# Shaping an antibody against a Frankia regulatory protein

The target is a regulatory protein from Frankia: MRVIPVNETLLTNVVAVSTATPDVDLDGKPKANRDGLPVHVVQVAVTYNGDASLLKVKVAGEPPKVSVGVPVALVGLTGTQWAMTDRHGISWSAREIRPLPAAPPPAAPPAGKN

The starting antibody Fv, with heavy (HC) and light (LC) chains each numbered sequentially: VH: QVQLVQSGAEVKKPGSSVKVSCKASGYTFTKSYINWVRQAPGQGLEWMGEIYPGNGITYYNEKFKAKATITADKSTSTAYMELSSLRSEDTAVYYCARAGKGKGYRFAYWGQGTTVTVSS VL: DIQMTQSPSSLSASVGDRVTITCRASQDVYKYLNWYQQKPGKAPKLLIYYADKLQSGVPSRFSGSGSGTDFTFTISSLQPEDIATYFCQQTMTDPYTFGGGTKVEIK

A model of the two together, with the target as the first chain:
Amino acid sequence: MRVIPVNETLLTNVVAVSTATPDVDLDGKPKANRDGLPVHVVQVAVTYNGDASLLKVKVAGEPPKVSVGVPVALVGLTGTQWAMTDRHGISWSAREIRPLPAAPPPAAPPAGKN
Amino acid sequence: QVQLVQSGAEVKKPGSSVKVSCKASGYTFTKSYINWVRQAPGQGLEWMGEIYPGNGITYYNEKFKAKATITADKSTSTAYMELSSLRSEDTAVYYCARAGKGKGYRFAYWGQGTTVTVSS
Amino acid sequence: DIQMTQSPSSLSASVGDRVTITCRASQDVYKYLNWYQQKPGKAPKLLIYYADKLQSGVPSRFSGSGSGTDFTFTISSLQPEDIATYFCQQTMTDPYTFGGGTKVEIK
């Protein structure tokens, strides 16, 4: 199985830690997918079972409109395992990186704070 | 020292074809894109297409896709662009350029240009 | 295709003057914008790439700035050898389009 679907509903604290930037090849040329759509990367912090990780998540099409520190949903998250002679890793992709609405300001502190 | 040396000027009749060469030296030919750019008299620069000689994959500006054929010969470190069915509007200077390495995508090295004149 | 609008189309300035040329892209090109100098009868020469990076061997009086859609090229102190036409180019998406050029002359 080259492409592994991820259950993104088990991830918590899912936050963009970069804006969208073009994905590039080794010569610096911006990449497109098989359909000719531009590909962008967002760095996203995630938590699973108390362990924090930083993912570089690729998305094709319109670049996600995300700011640093904005909570996001990773829609259709997949991992692709790659290996070379002396290196290996996981390439992360999502169908969509959706910014989540800001929470309303918290209510006044509970009574008894004096 | 990176060099791109292009073939000499050409005078052609309408309906004929021309093949411009671009001989590369001073770097690994198969590991950088070669781009073709034209400049009609008194006009600006137009990107025509590119090739990655290592795998032979080409990308064309749709405007020139029916006009131009871009190839590369790894054994001679030479890129080619063939223009077919020449018309007077194809009169221009044609440049080859090598992409730079590293951040960004830019044309760091240029050939001297090949003037193609199409007249009856 | 991404349209590149370059201003002004020509300018005249004195030796030692600060020269500013602008380039606007019709779509976001991030920092994939380059600046070239072209003298009559010669190939273009790369001066600035990735919006603000100086190409090796290019004098430090040349600089670039901007990202997204609005970009600026500056010659801090114009020299007689800077008489040329200057072009911006986006390389975010093919076709890699150039601006219309700015002819720079000495008064």

All structures and binding effects here are computed, not measured.

## The HC and LC binding loops

Problem, round 1: How do HC Y to Q at position 59, G to D at 102 and G to R at 104, plus LC T to Y at 91, change affinity?

Solution: They probably lower it. Neither version has a reliable modelled placement, so contacts cannot explain why. The start remains the working design.

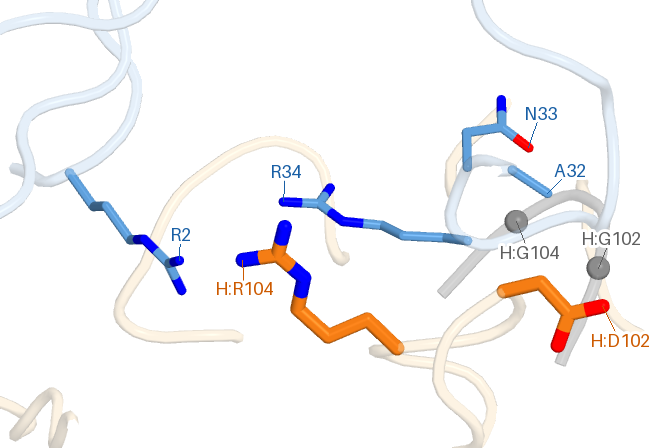
HC G to D at 102 and G to R at 104 near target A32, N33 and R34, with the old binder overlaid on the new pose (old side chains gray, new orange, target blue). In every panel, a dashed line is a polar contact in that particular model; the text goes by what most predictions agree on, which may be fewer bonds.

Problem, round 2: Weaker or stronger with LC Y to W at position 30 and Y to F at 32?

Solution: Far stronger, as predicted, and both replacements stay. A defined pose emerges, with CDR-L1's W30 against target P22, H40 and P63, and its F32 against target P22, V24 and P30. These more hydrophobic rings plausibly suit the proline-rich surface.

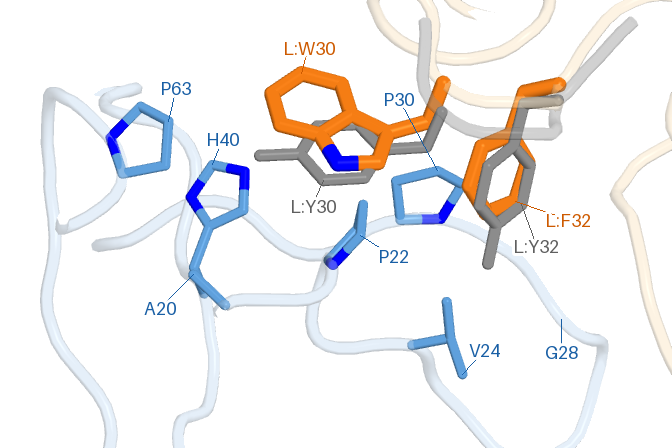
LC Y to W at 30 and Y to F at 32 beside target P22, V24, P30, H40 and P63.

Problem, round 3: How does LC D to Y at position 94 compare with the working design?

Solution: It outperforms it in the model and is kept. This CDR-L3 aspartate has no lasting contact, whereas the longer tyrosine reaches target A32 and G36 and hydrogen-bonds to K29. LC Y96 also gains a hydrogen bond to target K29, while HC Y59 and LC M92 gain packing.

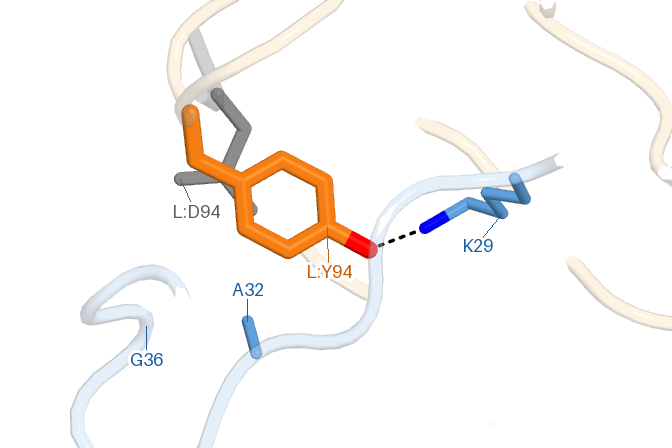
LC D to Y at 94, overlaid near target K29, A32 and G36.

Problem, round 4: Do HC Y to H at position 59, G to M at 104 and Y to K at 105, plus LC F to L at 32, help or hurt?

Solution: They badly hurt predicted binding, leaving no dependable pose. Removing the rings of HC Y105 and LC F32, which both rest on target P30, may contribute.

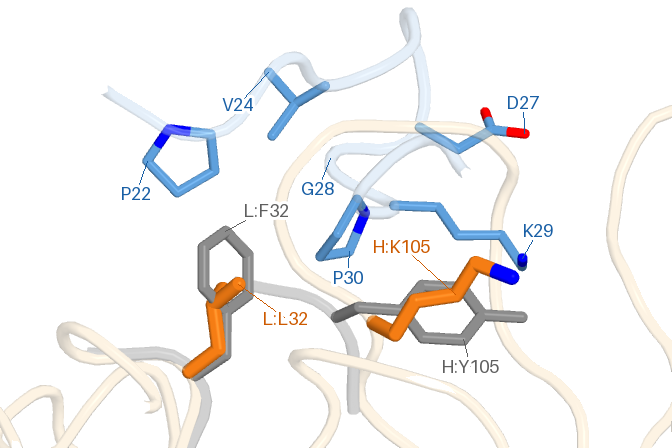
LC F to L at 32 and HC Y to K at 105, overlaid near target P22, K29 and P30.

Problem, round 5: With LC T to S at position 91 and Y to F at 96, is binding tighter?

Solution: No, it is predicted to be about as tight, so the working design stands. LC 91 grazes target P30 either way. LC F96 lacks the hydroxyl that bonds to target K29, suggesting that bond is dispensable.

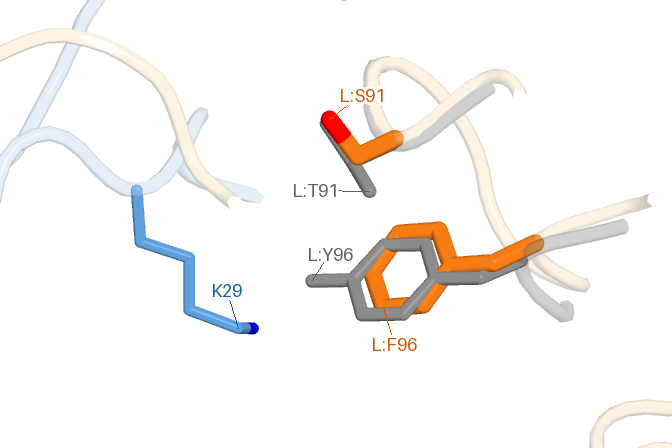
LC T to S at 91 and Y to F at 96 with target K29.

Problem, round 6: Are HC Y to R at position 33 and LC W to Y at 30 affinity-enhancing or affinity-reducing?

Solution: They are expected to be strongly reducing. The CDR-H1 arginine forms a salt bridge with target D25 but brings positive charge beside target K29. The smaller LC Y30 loses target P63. Either drawback could matter.

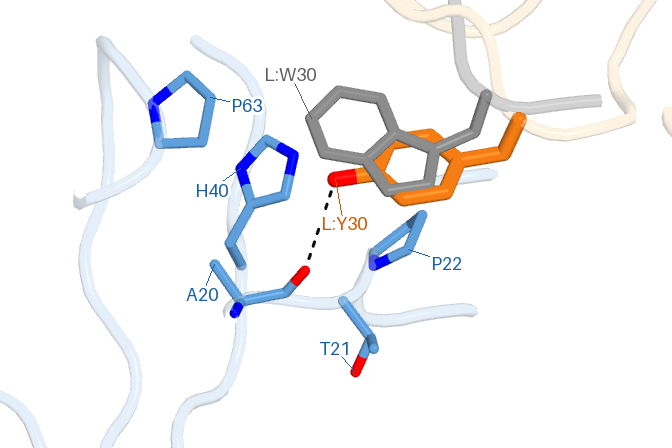
LC W to Y at 30 beside target P22, H40 and P63.

Problem, round 7: How do LC F to K at position 32 and Y to K at 94 change affinity?

Solution: They probably lower it sharply, and the placement becomes uncertain. Lysine seems ill suited both to the nonpolar patch under LC F32 and to replacing a hydrogen-bond partner of target K29.

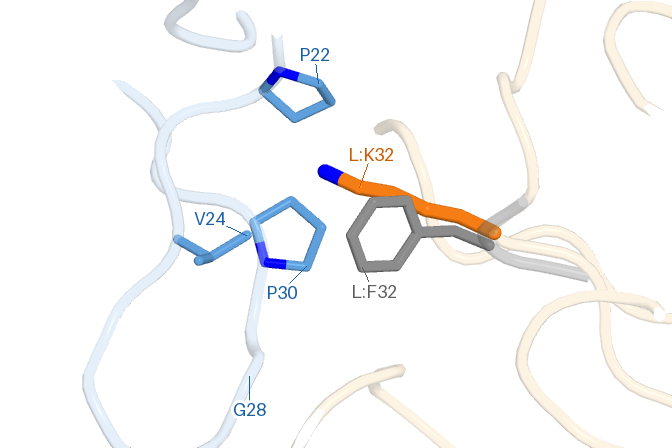
LC F to K at 32, overlaid near target P22, V24 and P30.

## CDR-H3 and its neighbours

Problem, round 8: Weaker or stronger with HC K to F at position 31, K to L at 101 and Y to F at 105, plus LC W to Y at 30?

Solution: Much weaker by prediction, with no trustworthy pose. Leucine cannot keep HC K101's salt bridge to target D27, and the LC tryptophan is gone, but no single cause is isolated.

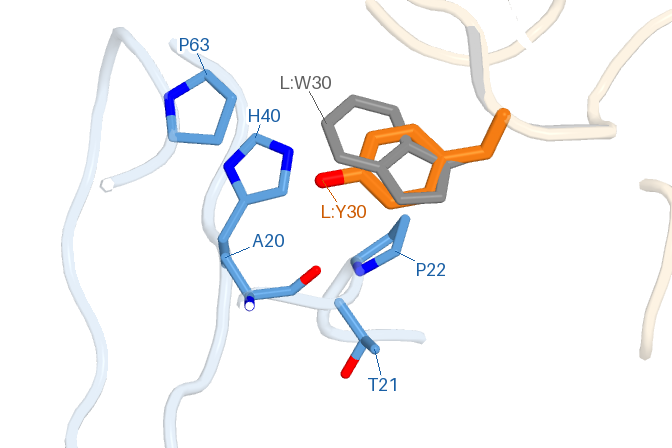
LC W to Y at 30, overlaid near target P22, H40 and P63.

Problem, round 9: How does the variant with HC K to F at position 101 and LC M to S at 92 compare?

Solution: Its computed affinity falls short of the working design's. The salt bridge to target D27 disappears, and the short serine gives up methionine's packing against target P22, P30 and H40. New LC W30 contacts with target A20 and T21 apparently cannot compensate.

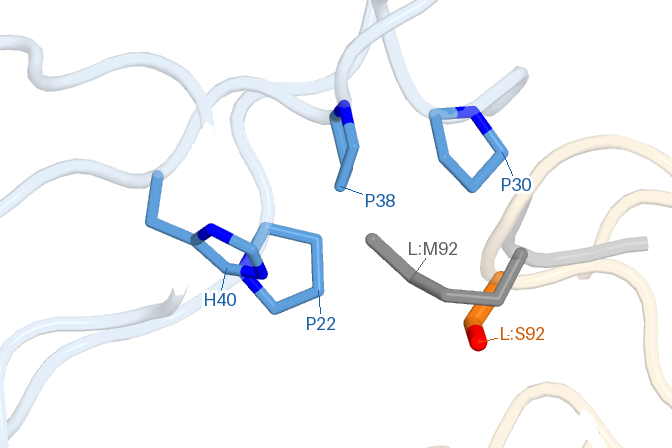
LC M to S at 92 near target P22, P30 and H40.

Problem, round 10: Do HC K to S at position 31 and Y to R at 105 help or hurt?

Solution: They hurt greatly in the model. HC K31 only skims target D27, so the arginine is the likelier cause: it loses tyrosine's contact with target G28 and may repel target K29. HC K101's salt bridge also goes.

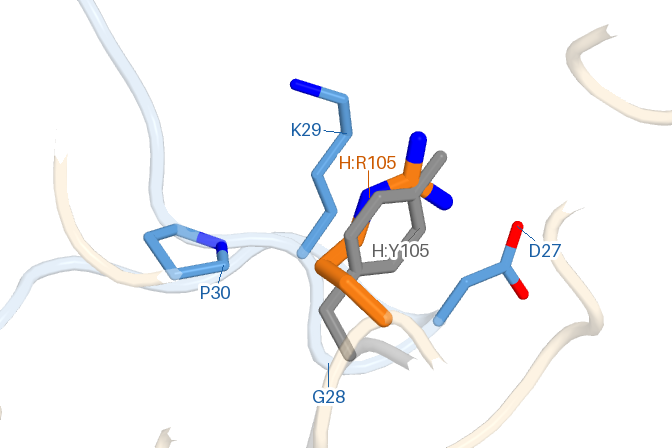
HC Y to R at 105 beside target G28, K29 and P30.

Problem, round 11: Is binding tighter with HC Y to R at position 52 and G to R at 102, plus LC M to Y at 92 and P to S at 95?

Solution: Yes, it is predicted to be tighter, and all four carry forward. LC Y92 trades target P30 for P38 and adds a hydrogen bond to target H40. The other new residues make little contact, so this tyrosine is a plausible but unproven driver. HC Y59 gains a hydrogen bond to the target's N33 backbone, while HC K101 loses its salt bridge.

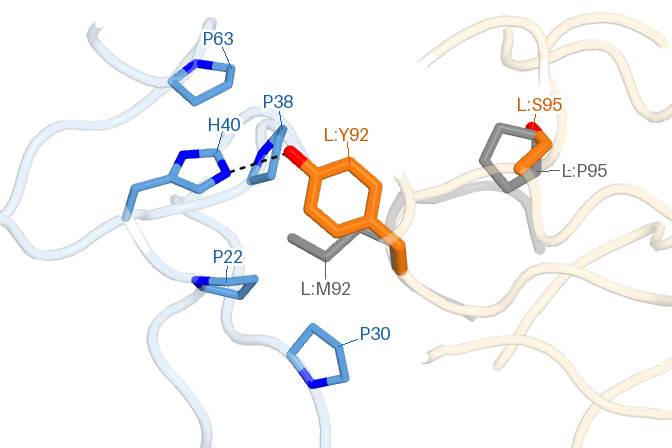
LC M to Y at 92 and P to S at 95 with target P22, P38 and H40.

## CDR-H2 and the surrounding loops

Problem, round 12: Is HC E to W at position 50 affinity-enhancing or affinity-reducing?

Solution: It is expected to reduce affinity greatly. Glutamate forms a salt bridge with target K29, which the bulky, neutral tryptophan only brushes. HC Y59 and LC T93 also lose contacts, suggesting the charge pair steadies the wider interface.

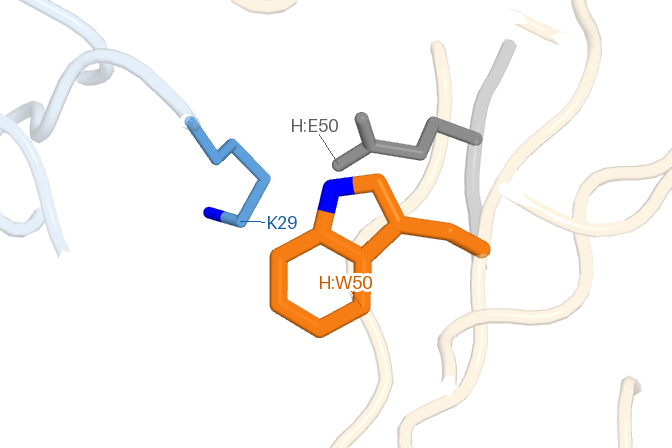
HC E to W at 50 beside target K29.

Problem, round 13: How do HC Y to R at position 33 and LC F to Y at 32 change affinity?

Solution: They probably lower it. Arginine again pairs with target D25 while crowding target K29 with like charge, and HC E50's salt bridge breaks. The more polar LC Y32 loses target V24.

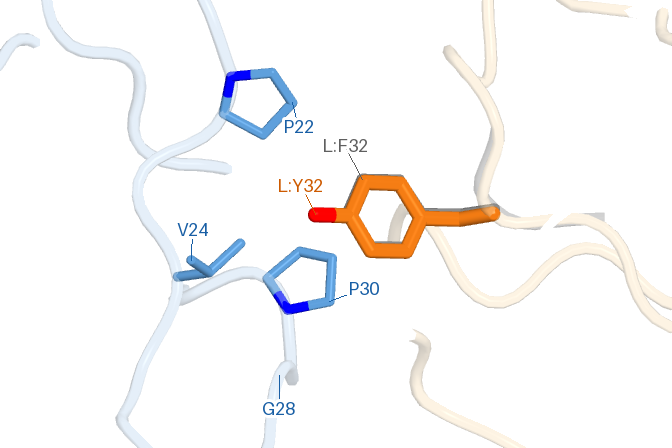
LC F to Y at 32 near target P22, V24 and P30.

Problem, round 14: Weaker or stronger with HC Y to H at position 59 and Y to W at 105, plus LC W to I at 30 and T to Y at 93?

Solution: Far weaker, the model says. HC H59 lets go of target N33 and G36, and LC I30 loses target H40. These losses seemingly outweigh HC W105's broader packing across target D27 to P30. LC 93 keeps target P38.

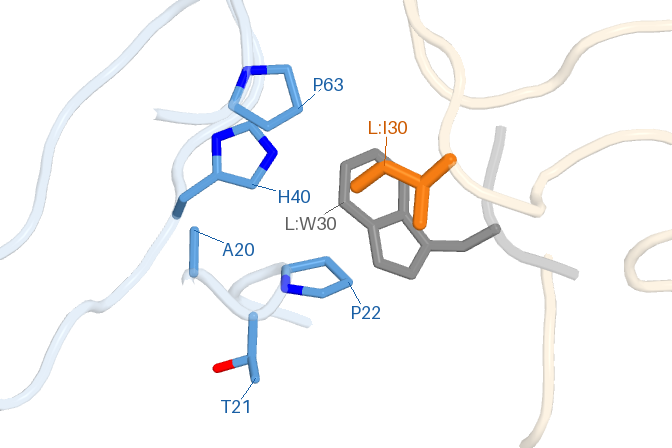
LC W to I at 30 near target P22, H40 and P63.

Problem, round 15: How does the variant with HC Y to F at position 105, plus LC T to F at 91, Y to T at 92 and Y to T at 94, compare?

Solution: Its predicted affinity falls far short, and no clear pose remains. Threonines are probably too short to reproduce the tyrosines' hydrogen bonds to target H40 and K29.

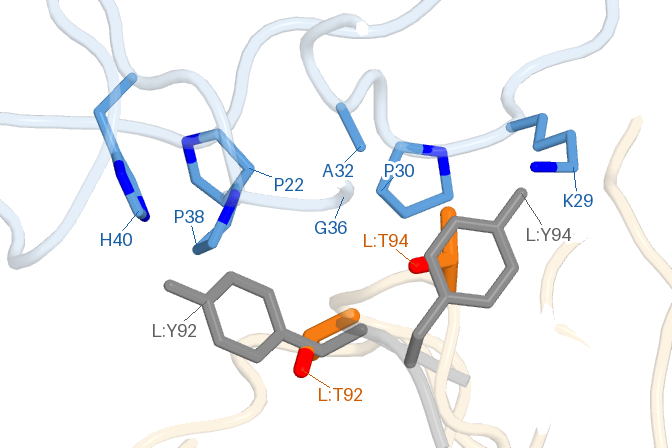
LC Y to T at 92 and 94 with target K29, P38 and H40.

Problem, round 16: Do HC Y to I at position 33 and Y to E at 59, plus LC F to L at 32 and T to D at 93, help or hurt?

Solution: They severely hurt modelled binding. Packing fades at target K29, G36, V24 and P38, respectively. HC R52 gains salt bridges to target D25 and D27 but sits near the like-charged K29.

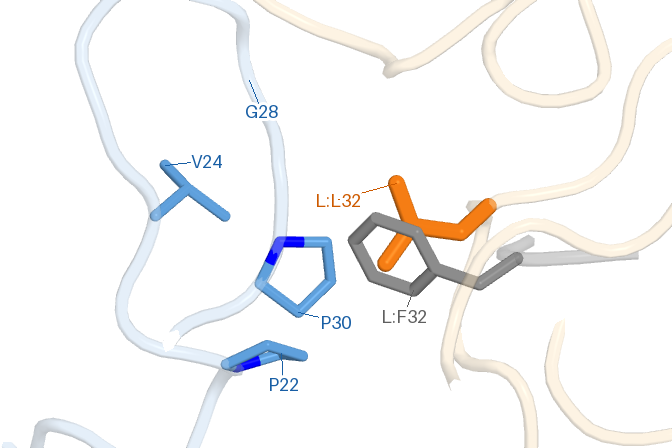
LC F to L at 32 beside target P22, V24 and P30.

## The whole interface

The best design comes from round 11, includes the replacements from rounds 2 and 3, and is predicted to bind far better than the start: VH: QVQLVQSGAEVKKPGSSVKVSCKASGYTFTKSYINWVRQAPGQGLEWMGEIRPGNGITYYNEKFKAKATITADKSTSTAYMELSSLRSEDTAVYYCARAGKRKGYRFAYWGQGTTVTVSS VL: DIQMTQSPSSLSASVGDRVTITCRASQDVWKFLNWYQQKPGKAPKLLIYYADKLQSGVPSRFSGSGSGTDFTFTISSLQPEDIATYFCQQTYTYSYTFGGGTKVEIK

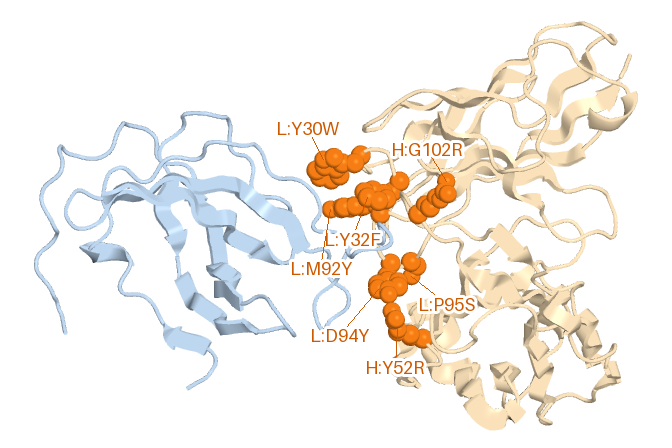
The final complex, with the target pale blue, the binder pale orange and replaced side chains as orange spheres.

The predictions favor aromatic rings against the target's prolines and H40: LC W30, F32 and Y92, supported by LC T93. Around target K29, they favor acidic HC E50, packing from HC Y33 and Y105, and a hydrogen bond from LC Y94, while LC Y96's hydroxyl appears optional. HC Y59 holds target N33 and G36.

They argue against shrinking these rings, losing the acid at HC 50, or placing positive charge beside target K29, even for a new salt bridge. Only LC Y94 and HC E50 are tested alone, so the other preferences are inferred from combined replacements.